# Side-chain replacements in an antibody against ClpS

How can an antibody grip a surface where acidic side chains sit among methionines and aromatic rings, with an arginine close by? Covering nonpolar groups is generally favourable, but taking water away from a charge is costly without a polar partner. This mostly helical site belongs to ClpS, the ATP-dependent Clp protease adapter protein, from the PVC group of bacteria.

Target: MAVVATEQQIAQDPAQTKLRPAKLWHVILLDDDDHTYDYVIEMLMELFAHSMETAFKMAQEVDNDGRVIVDTTTLERAELKRDQIHAYGRDWRLERSKGSMSARIEPTP

Starting antibody Fv: VH: QVQLVQSGAEVKKPGASVKVSCKAFGYTFTHRSIHWVRQAPGQGLEWVGWIFRGSGAANYAQKFQGRVTMTRDTSISTAYMELSRLRSDDTAVYYCARLGFGFSGFLIWGQGTMVTVSS VL: DIQMTQSPSSVSASVGDRVTIACRASESVSSFLNWYQQRPGKAPQLLIYAADNLESGVPSRFSGSGSGTDFTLTINSLQPEDFATYYCQQLNVPPYTFGGGTKLEIK

Here is the predicted structure of the unmutated complex.
Amino acid sequence: MAVVATEQQIAQDPAQTKLRPAKLWHVILLDDDDHTYDYVIEMLMELFAHSMETAFKMAQEVDNDGRVIVDTTTLERAELKRDQIHAYGRDWRLERSKGSMSARIEPTP
Amino acid sequence: QVQLVQSGAEVKKPGASVKVSCKAFGYTFTHRSIHWVRQAPGQGLEWVGWIFRGSGAANYAQKFQGRVTMTRDTSISTAYMELSRLRSDDTAVYYCARLGFGFSGFLIWGQGTMVTVSS
Amino acid sequence: DIQMTQSPSSVSASVGDRVTIACRASESVSSFLNWYQQRPGKAPQLLIYAADNLESGVPSRFSGSGSGTDFTLTINSLQPEDFATYYCQQLNVPPYTFGGGTKLEIK
């Protein structure tokens, strides 16, 4: 007999919400070939207030790993930040750049 | 030639507001953020804030939060800094500045705008 | 906010001397530290960026060093035109704070 996974999901029951921390969400930046390191660093400093050192490390991580978690926050803020990444625009340094980078949001485990 | 040209000197009374302009020449205005730095007479440099090239959102040093507003009009390549509820210790030269290529320091500065706050 | 402390606040030196100005950050700024020269009545001019990179057109007698919290500007053969005030600035974490300045007086 298969064990039914117990879905004690945080915040599914309003009466239980005060007893459990709100689920946080990752904002994940996805790699592509149409944006430079300078673009990624500028964007992360502007949208997330990261230090120049942190933005540089994140740019290296997305370049090496294809993705990077750039912030972990509430759902509403994560949605805003994803939308801001999608609205940031093309990289003027590259002719082939036609638009913004891609981002996703994912709930924390 | 890349340059930033600022509006002229201002004399204001305490409690008033001032709006300083900074017009960019020689580059595409939306490619670089604009920072604002001030210097009281005989004193050092103080970073006020910046307006981001992408969204046009702004970030201010906490000392000025609630009194400063930074805006821009991209159609005329101009940034603005407005400081409200002026006090005598806001008397300073106000500079706009822009980073050089590759996250170098503030390479391009405006000529400065003297704002004098006196009764 | 990261506090930037310069020392000395002023220095008098002769043409040809070697002058060293120190800048200390209250927490690490990695290598994101700039140096500026300001002559009276003028806007600051960038000398050194990212601790030790000489800006184009700046005389080679200027050099920078350091990382983390402790940084130094050195002028190896002081010239009469070097009379000015020098500022360090961290560019790692907003607000991008400046040191209090060092006034260089030439005897």

All structures and outcomes here are computed predictions about the interface, not measurements. HC and LC mark the antibody's heavy and light chains, each numbered sequentially. Every variant is compared with the parent sequence, the best design up to that point.

1. What's the binding verdict on LC N92Y? Prediction: unfavourable, with weaker binding. In CDR-L3, LC N92 hydrogen-bonds to the backbone of target M52 and E53. Tyrosine probably cannot reproduce the short amide's geometry, though the variant's placement is too uncertain to show this.

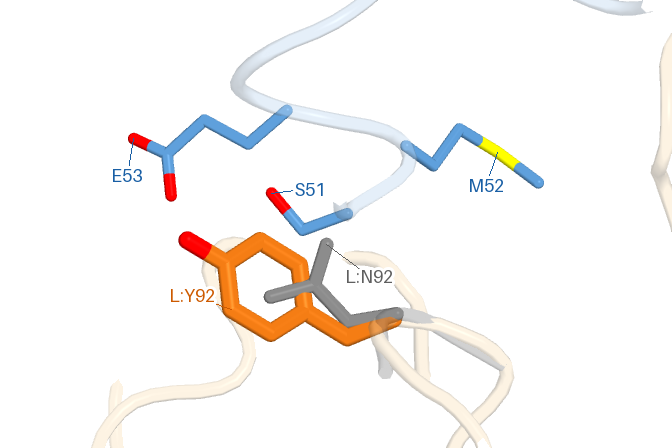
LC N92Y laid onto the parent's pose, with the old side chain gray, the new one orange and target S51, M52 and E53 blue. Throughout, dashed lines are the polar contacts of just the one model drawn; some don't hold up in repeat predictions, and the text doesn't count them.

2. What would you expect from HC F103W? Prediction: weaker binding, most likely. HC F103, in CDR-H3, rests against target D38, I41, E42 and M52. No reliable complex emerges with tryptophan, whose larger ring may not fit there.

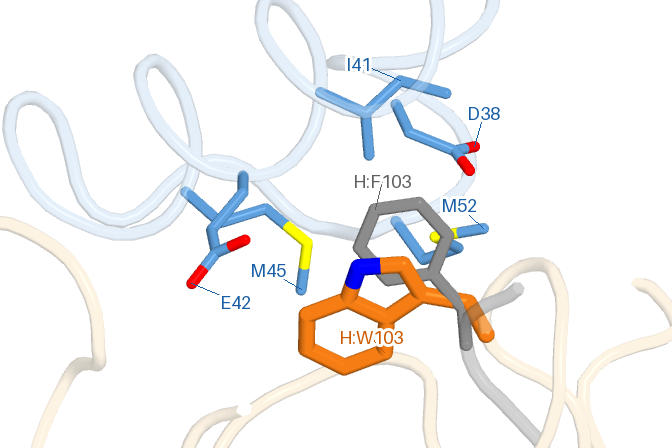
HC F103W with target D38, I41, E42, M45 and M52.

3. Is complex formation favoured or disfavoured by HC F103L? Prediction: neither. Leucine keeps the contacts with target I41 and M52 while losing D38 and E42, which suggests that the nonpolar partners matter most. The parent sequence retains phenylalanine.

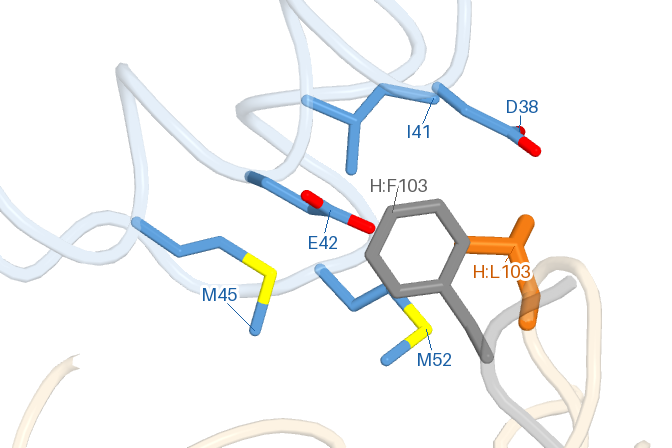
HC F103L with target D38, I41, E42, M45 and M52.

4. In your opinion, does LC V93H push affinity up or down? Prediction: neither direction, it seems. Valine and histidine both lie against target S51, so this CDR-L3 position appears to tolerate quite different chemistry. Valine stays.

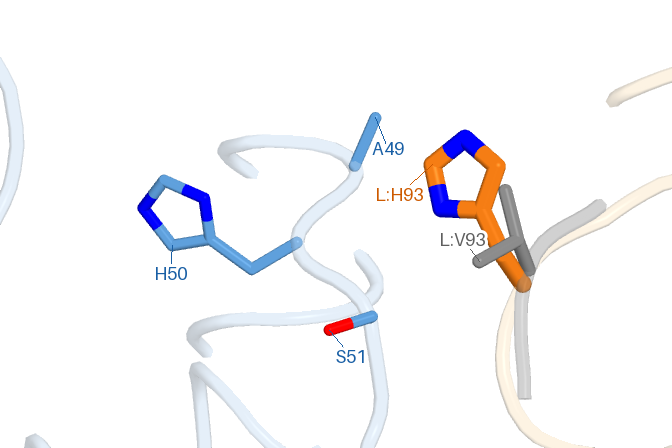
LC V93H beside target A49, H50 and S51.

5. Does LC F32M reduce binding? Prediction: yes, it does. The ring of LC F32, in CDR-L1, covers target M52 and E53. Flexible methionine may be a poor substitute for that flat face, although the variant cannot be placed with confidence.

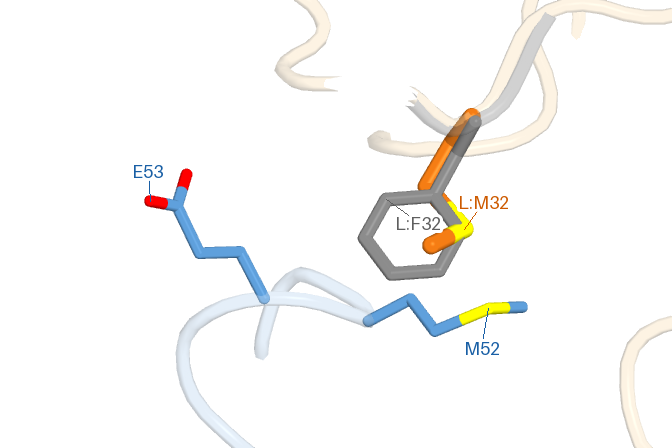
LC F32M laid onto the parent's pose, with target M52 and E53.

6. What's the verdict on LC L91F? Prediction: favourable, with stronger binding. This CDR-L3 position touches target M52 both before and after. Aromatic rings pair well with methionine, so a better fit to the same partner is a plausible reason. The replacement enters the parent sequence.

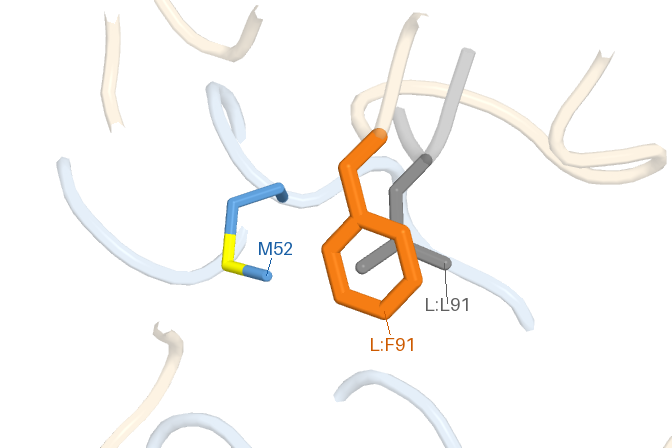
LC L91F beside target M52.

7. What would you expect if HC H31D were applied? Prediction: much weaker binding. HC H31, in CDR-H1, leans on target W92, and the aspartate variant yields no dependable structure of the complex. A small, strongly hydrated carboxylate is probably a poorer neighbour for tryptophan than the histidine ring is.

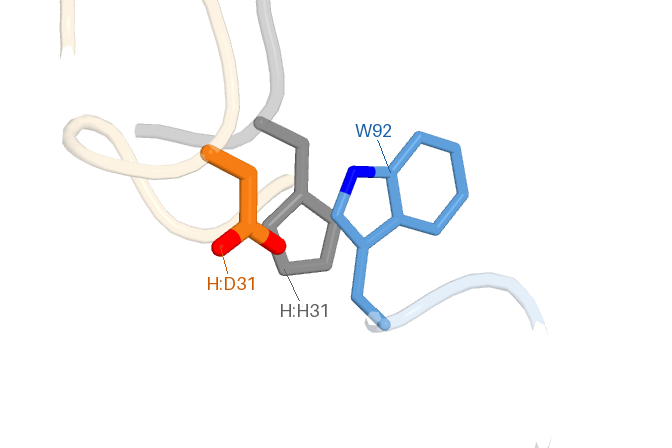
HC H31D beside target W92.

8. Is complex formation favoured or disfavoured by HC S55Y + HC F101L? Prediction: favoured. In CDR-H2, HC Y55 gives up serine's side-chain hydrogen bond to target E46 but keeps the backbone one. It now lies against target E46, L47, Q84, A87 and Y88 and hydrogen-bonds to the backbone of Q84 and Y88. Nearby, HC W50 and HC F52 gain contact with target M45. Neither residue at HC 101, in CDR-H3, touches the target consistently. The contacts point toward the tyrosine, but neither replacement is tested alone, so the credit belongs to the pair. Both are carried forward.

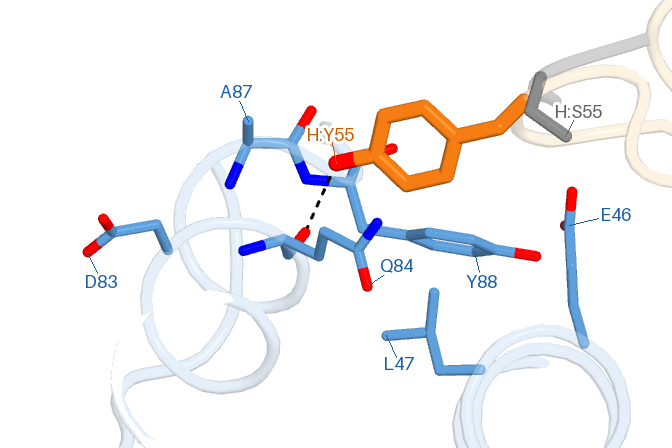
HC S55Y with target E46, L47, D83, Q84, A87 and Y88.

9. Would you say HC F52R moves affinity up or down? Prediction: down, sharply. HC F52, in CDR-H2, sits against target M45 and E46. Arginine could in principle pair with the glutamate, but no trustworthy binding arrangement results. Losing the ring's nonpolar cover while crowding a charge into its place may explain the drop.

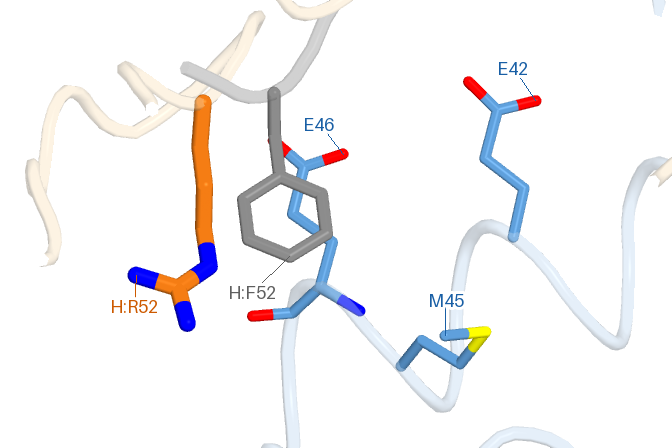
HC F52R with target E42, M45 and E46.

10. Does HC R32Y reduce binding? Prediction: no, it increases it. In the parent sequence, HC R32 of CDR-H1 contacts target W92 but holds a positive charge near target R93. Tyrosine keeps the tryptophan contact and presumably relieves the repulsion. It joins the parent sequence.

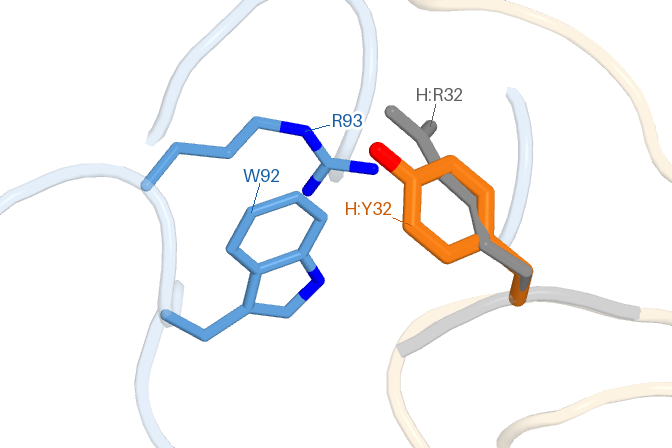
HC R32Y beside target W92 and R93.

11. What's the binding verdict on HC S33I + LC F91Y? Prediction: unfavourable, with weaker binding. HC S33, in CDR-H1, has no consistent target contact, and isoleucine only grazes target E42. LC Y91 still meets target M52. Elsewhere, HC R53 gains contact with target Y88 and moves away from target R93, while target E46 loses its packing with HC Y55 and its hydrogen bond from the HC G56 backbone. A disturbed CDR-H2 may be the cause, but neither replacement can be singled out, and neither is kept.

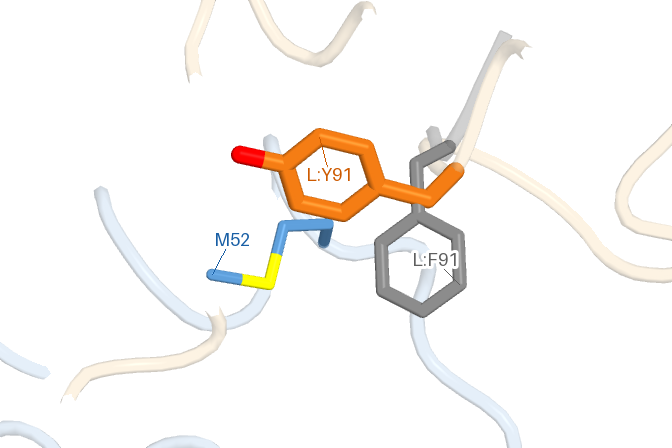
LC F91Y beside target M52.

12. What would you expect from HC L101H? Prediction: roughly unchanged binding. HC L101 now brushes target D38 and W92, and histidine brushes only D38. Such marginal contacts probably contribute little either way. Leucine stays.

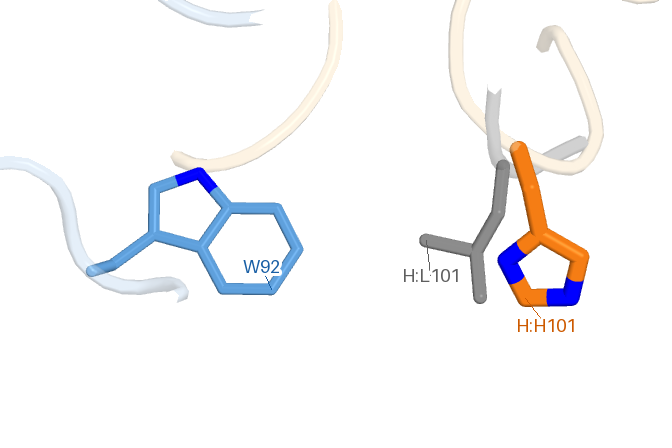
HC L101H beside target W92.

13. Is complex formation favoured or disfavoured by HC F52G? Prediction: disfavoured. Glycine loses the contact with target M45 and scarcely reaches target E46. HC W50 picks up contact with that glutamate, but HC Y55 stops packing against it, and HC F103 loses target M45. Together with the arginine variant, this suggests that the ring itself is useful and may support its neighbours.

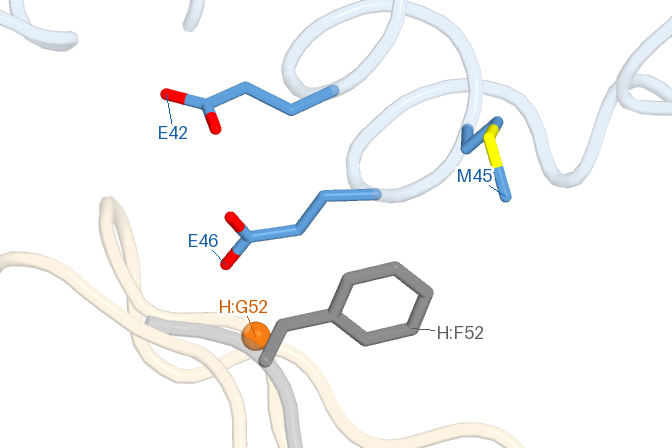
HC F52G with target E42, M45 and E46.

14. In your view, does HC H31D + LC F91L push affinity up or down? Prediction: far down. HC D31 keeps contact with target W92 and even adds a hydrogen bond through its backbone, so these contacts do not explain a penalty. LC L91 hardly reaches target M52, which phenylalanine covered. Variants 6 and 7 suggest that both replacements contribute, in unknown shares.

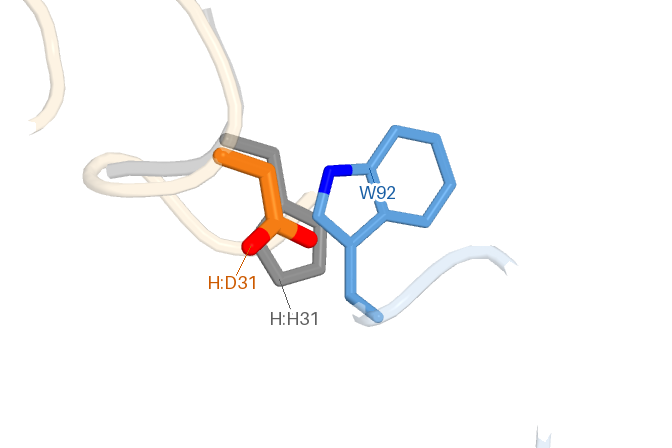
HC H31D beside target W92.

15. Does HC F103E reduce binding? Prediction: yes, greatly. HC F103 now nestles among target D38, I41, E42, M45 and M52. The modelled variant finds no convincing fit. Unlike the tolerated leucine, glutamate would presumably bury a charge against nonpolar residues while repelling the neighbouring acids.

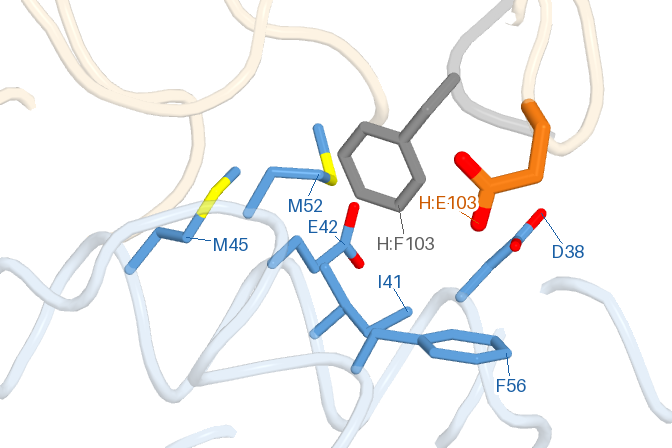
HC F103E laid onto the parent's pose, with target D38, I41, E42, M45, M52 and F56.

16. What's the verdict on LC N92L? Prediction: unfavourable, with weaker binding. Leucine touches target E53 but loses asparagine's hydrogen bonds to the backbone of target M52 and E53. LC S30 and LC F32 also lose target E53, and HC F103 loses target M45. Since tyrosine fares poorly too, this position probably needs a compact hydrogen-bonding group.

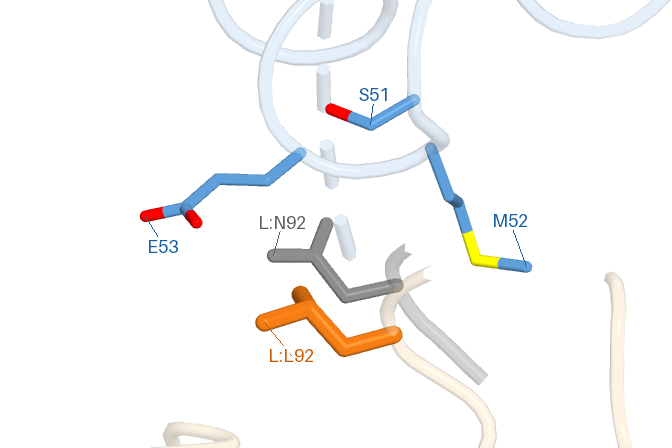
LC N92L with target S51, M52 and E53.

The best design overall is variant 10, which carries HC R32Y + HC S55Y + HC F101L + LC L91F. It is predicted to bind far better than the starting antibody, with moderate confidence in the modelled interface.

Final sequence: VH: QVQLVQSGAEVKKPGASVKVSCKAFGYTFTHYSIHWVRQAPGQGLEWVGWIFRGYGAANYAQKFQGRVTMTRDTSISTAYMELSRLRSDDTAVYYCARLGLGFSGFLIWGQGTMVTVSS VL: DIQMTQSPSSVSASVGDRVTIACRASESVSSFLNWYQQRPGKAPQLLIYAADNLESGVPSRFSGSGSGTDFTLTINSLQPEDFATYYCQQFNVPPYTFGGGTKLEIK

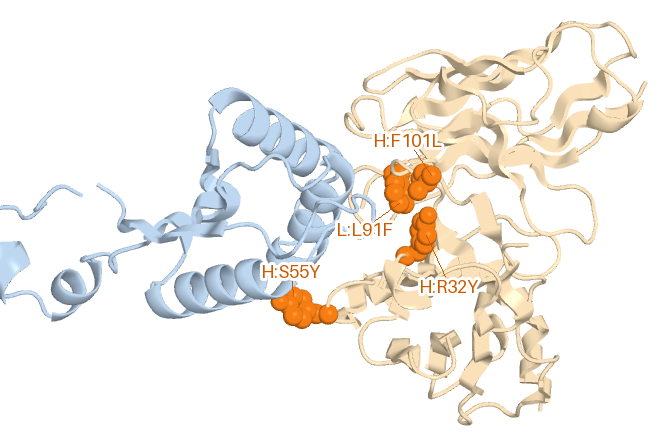
The whole final complex, with the target pale blue, the antibody pale orange and the side chains that differ from the start as orange spheres.

What does this target want from a binder? The predictions favour nonpolar cover, mostly aromatic, for its methionines: LC F32 and LC F91 on target M52, HC F52 on target M45, and HC F103 spanning both, where leucine also serves. Beside target W92, they favour the rings of HC H31 and HC Y32.

The favoured design also satisfies the site's polar groups. LC N92 bonds to the target backbone, HC R53 forms a salt bridge with target E42, and the CDR-H2 backbone hydrogen-bonds to target E46. HC Y55, introduced together with HC L101, extends the interface to target Q84 and Y88. LC 93 and HC 101 appear more forgiving.

The predictions argue against acids at HC 31 or HC 103, arginine at HC 32 or HC 52, and tryptophan at HC 103. They also discourage removing the rings at HC 52, LC 32 or LC 91, or trading the amide of LC N92 for a bulkier, less polar side chain.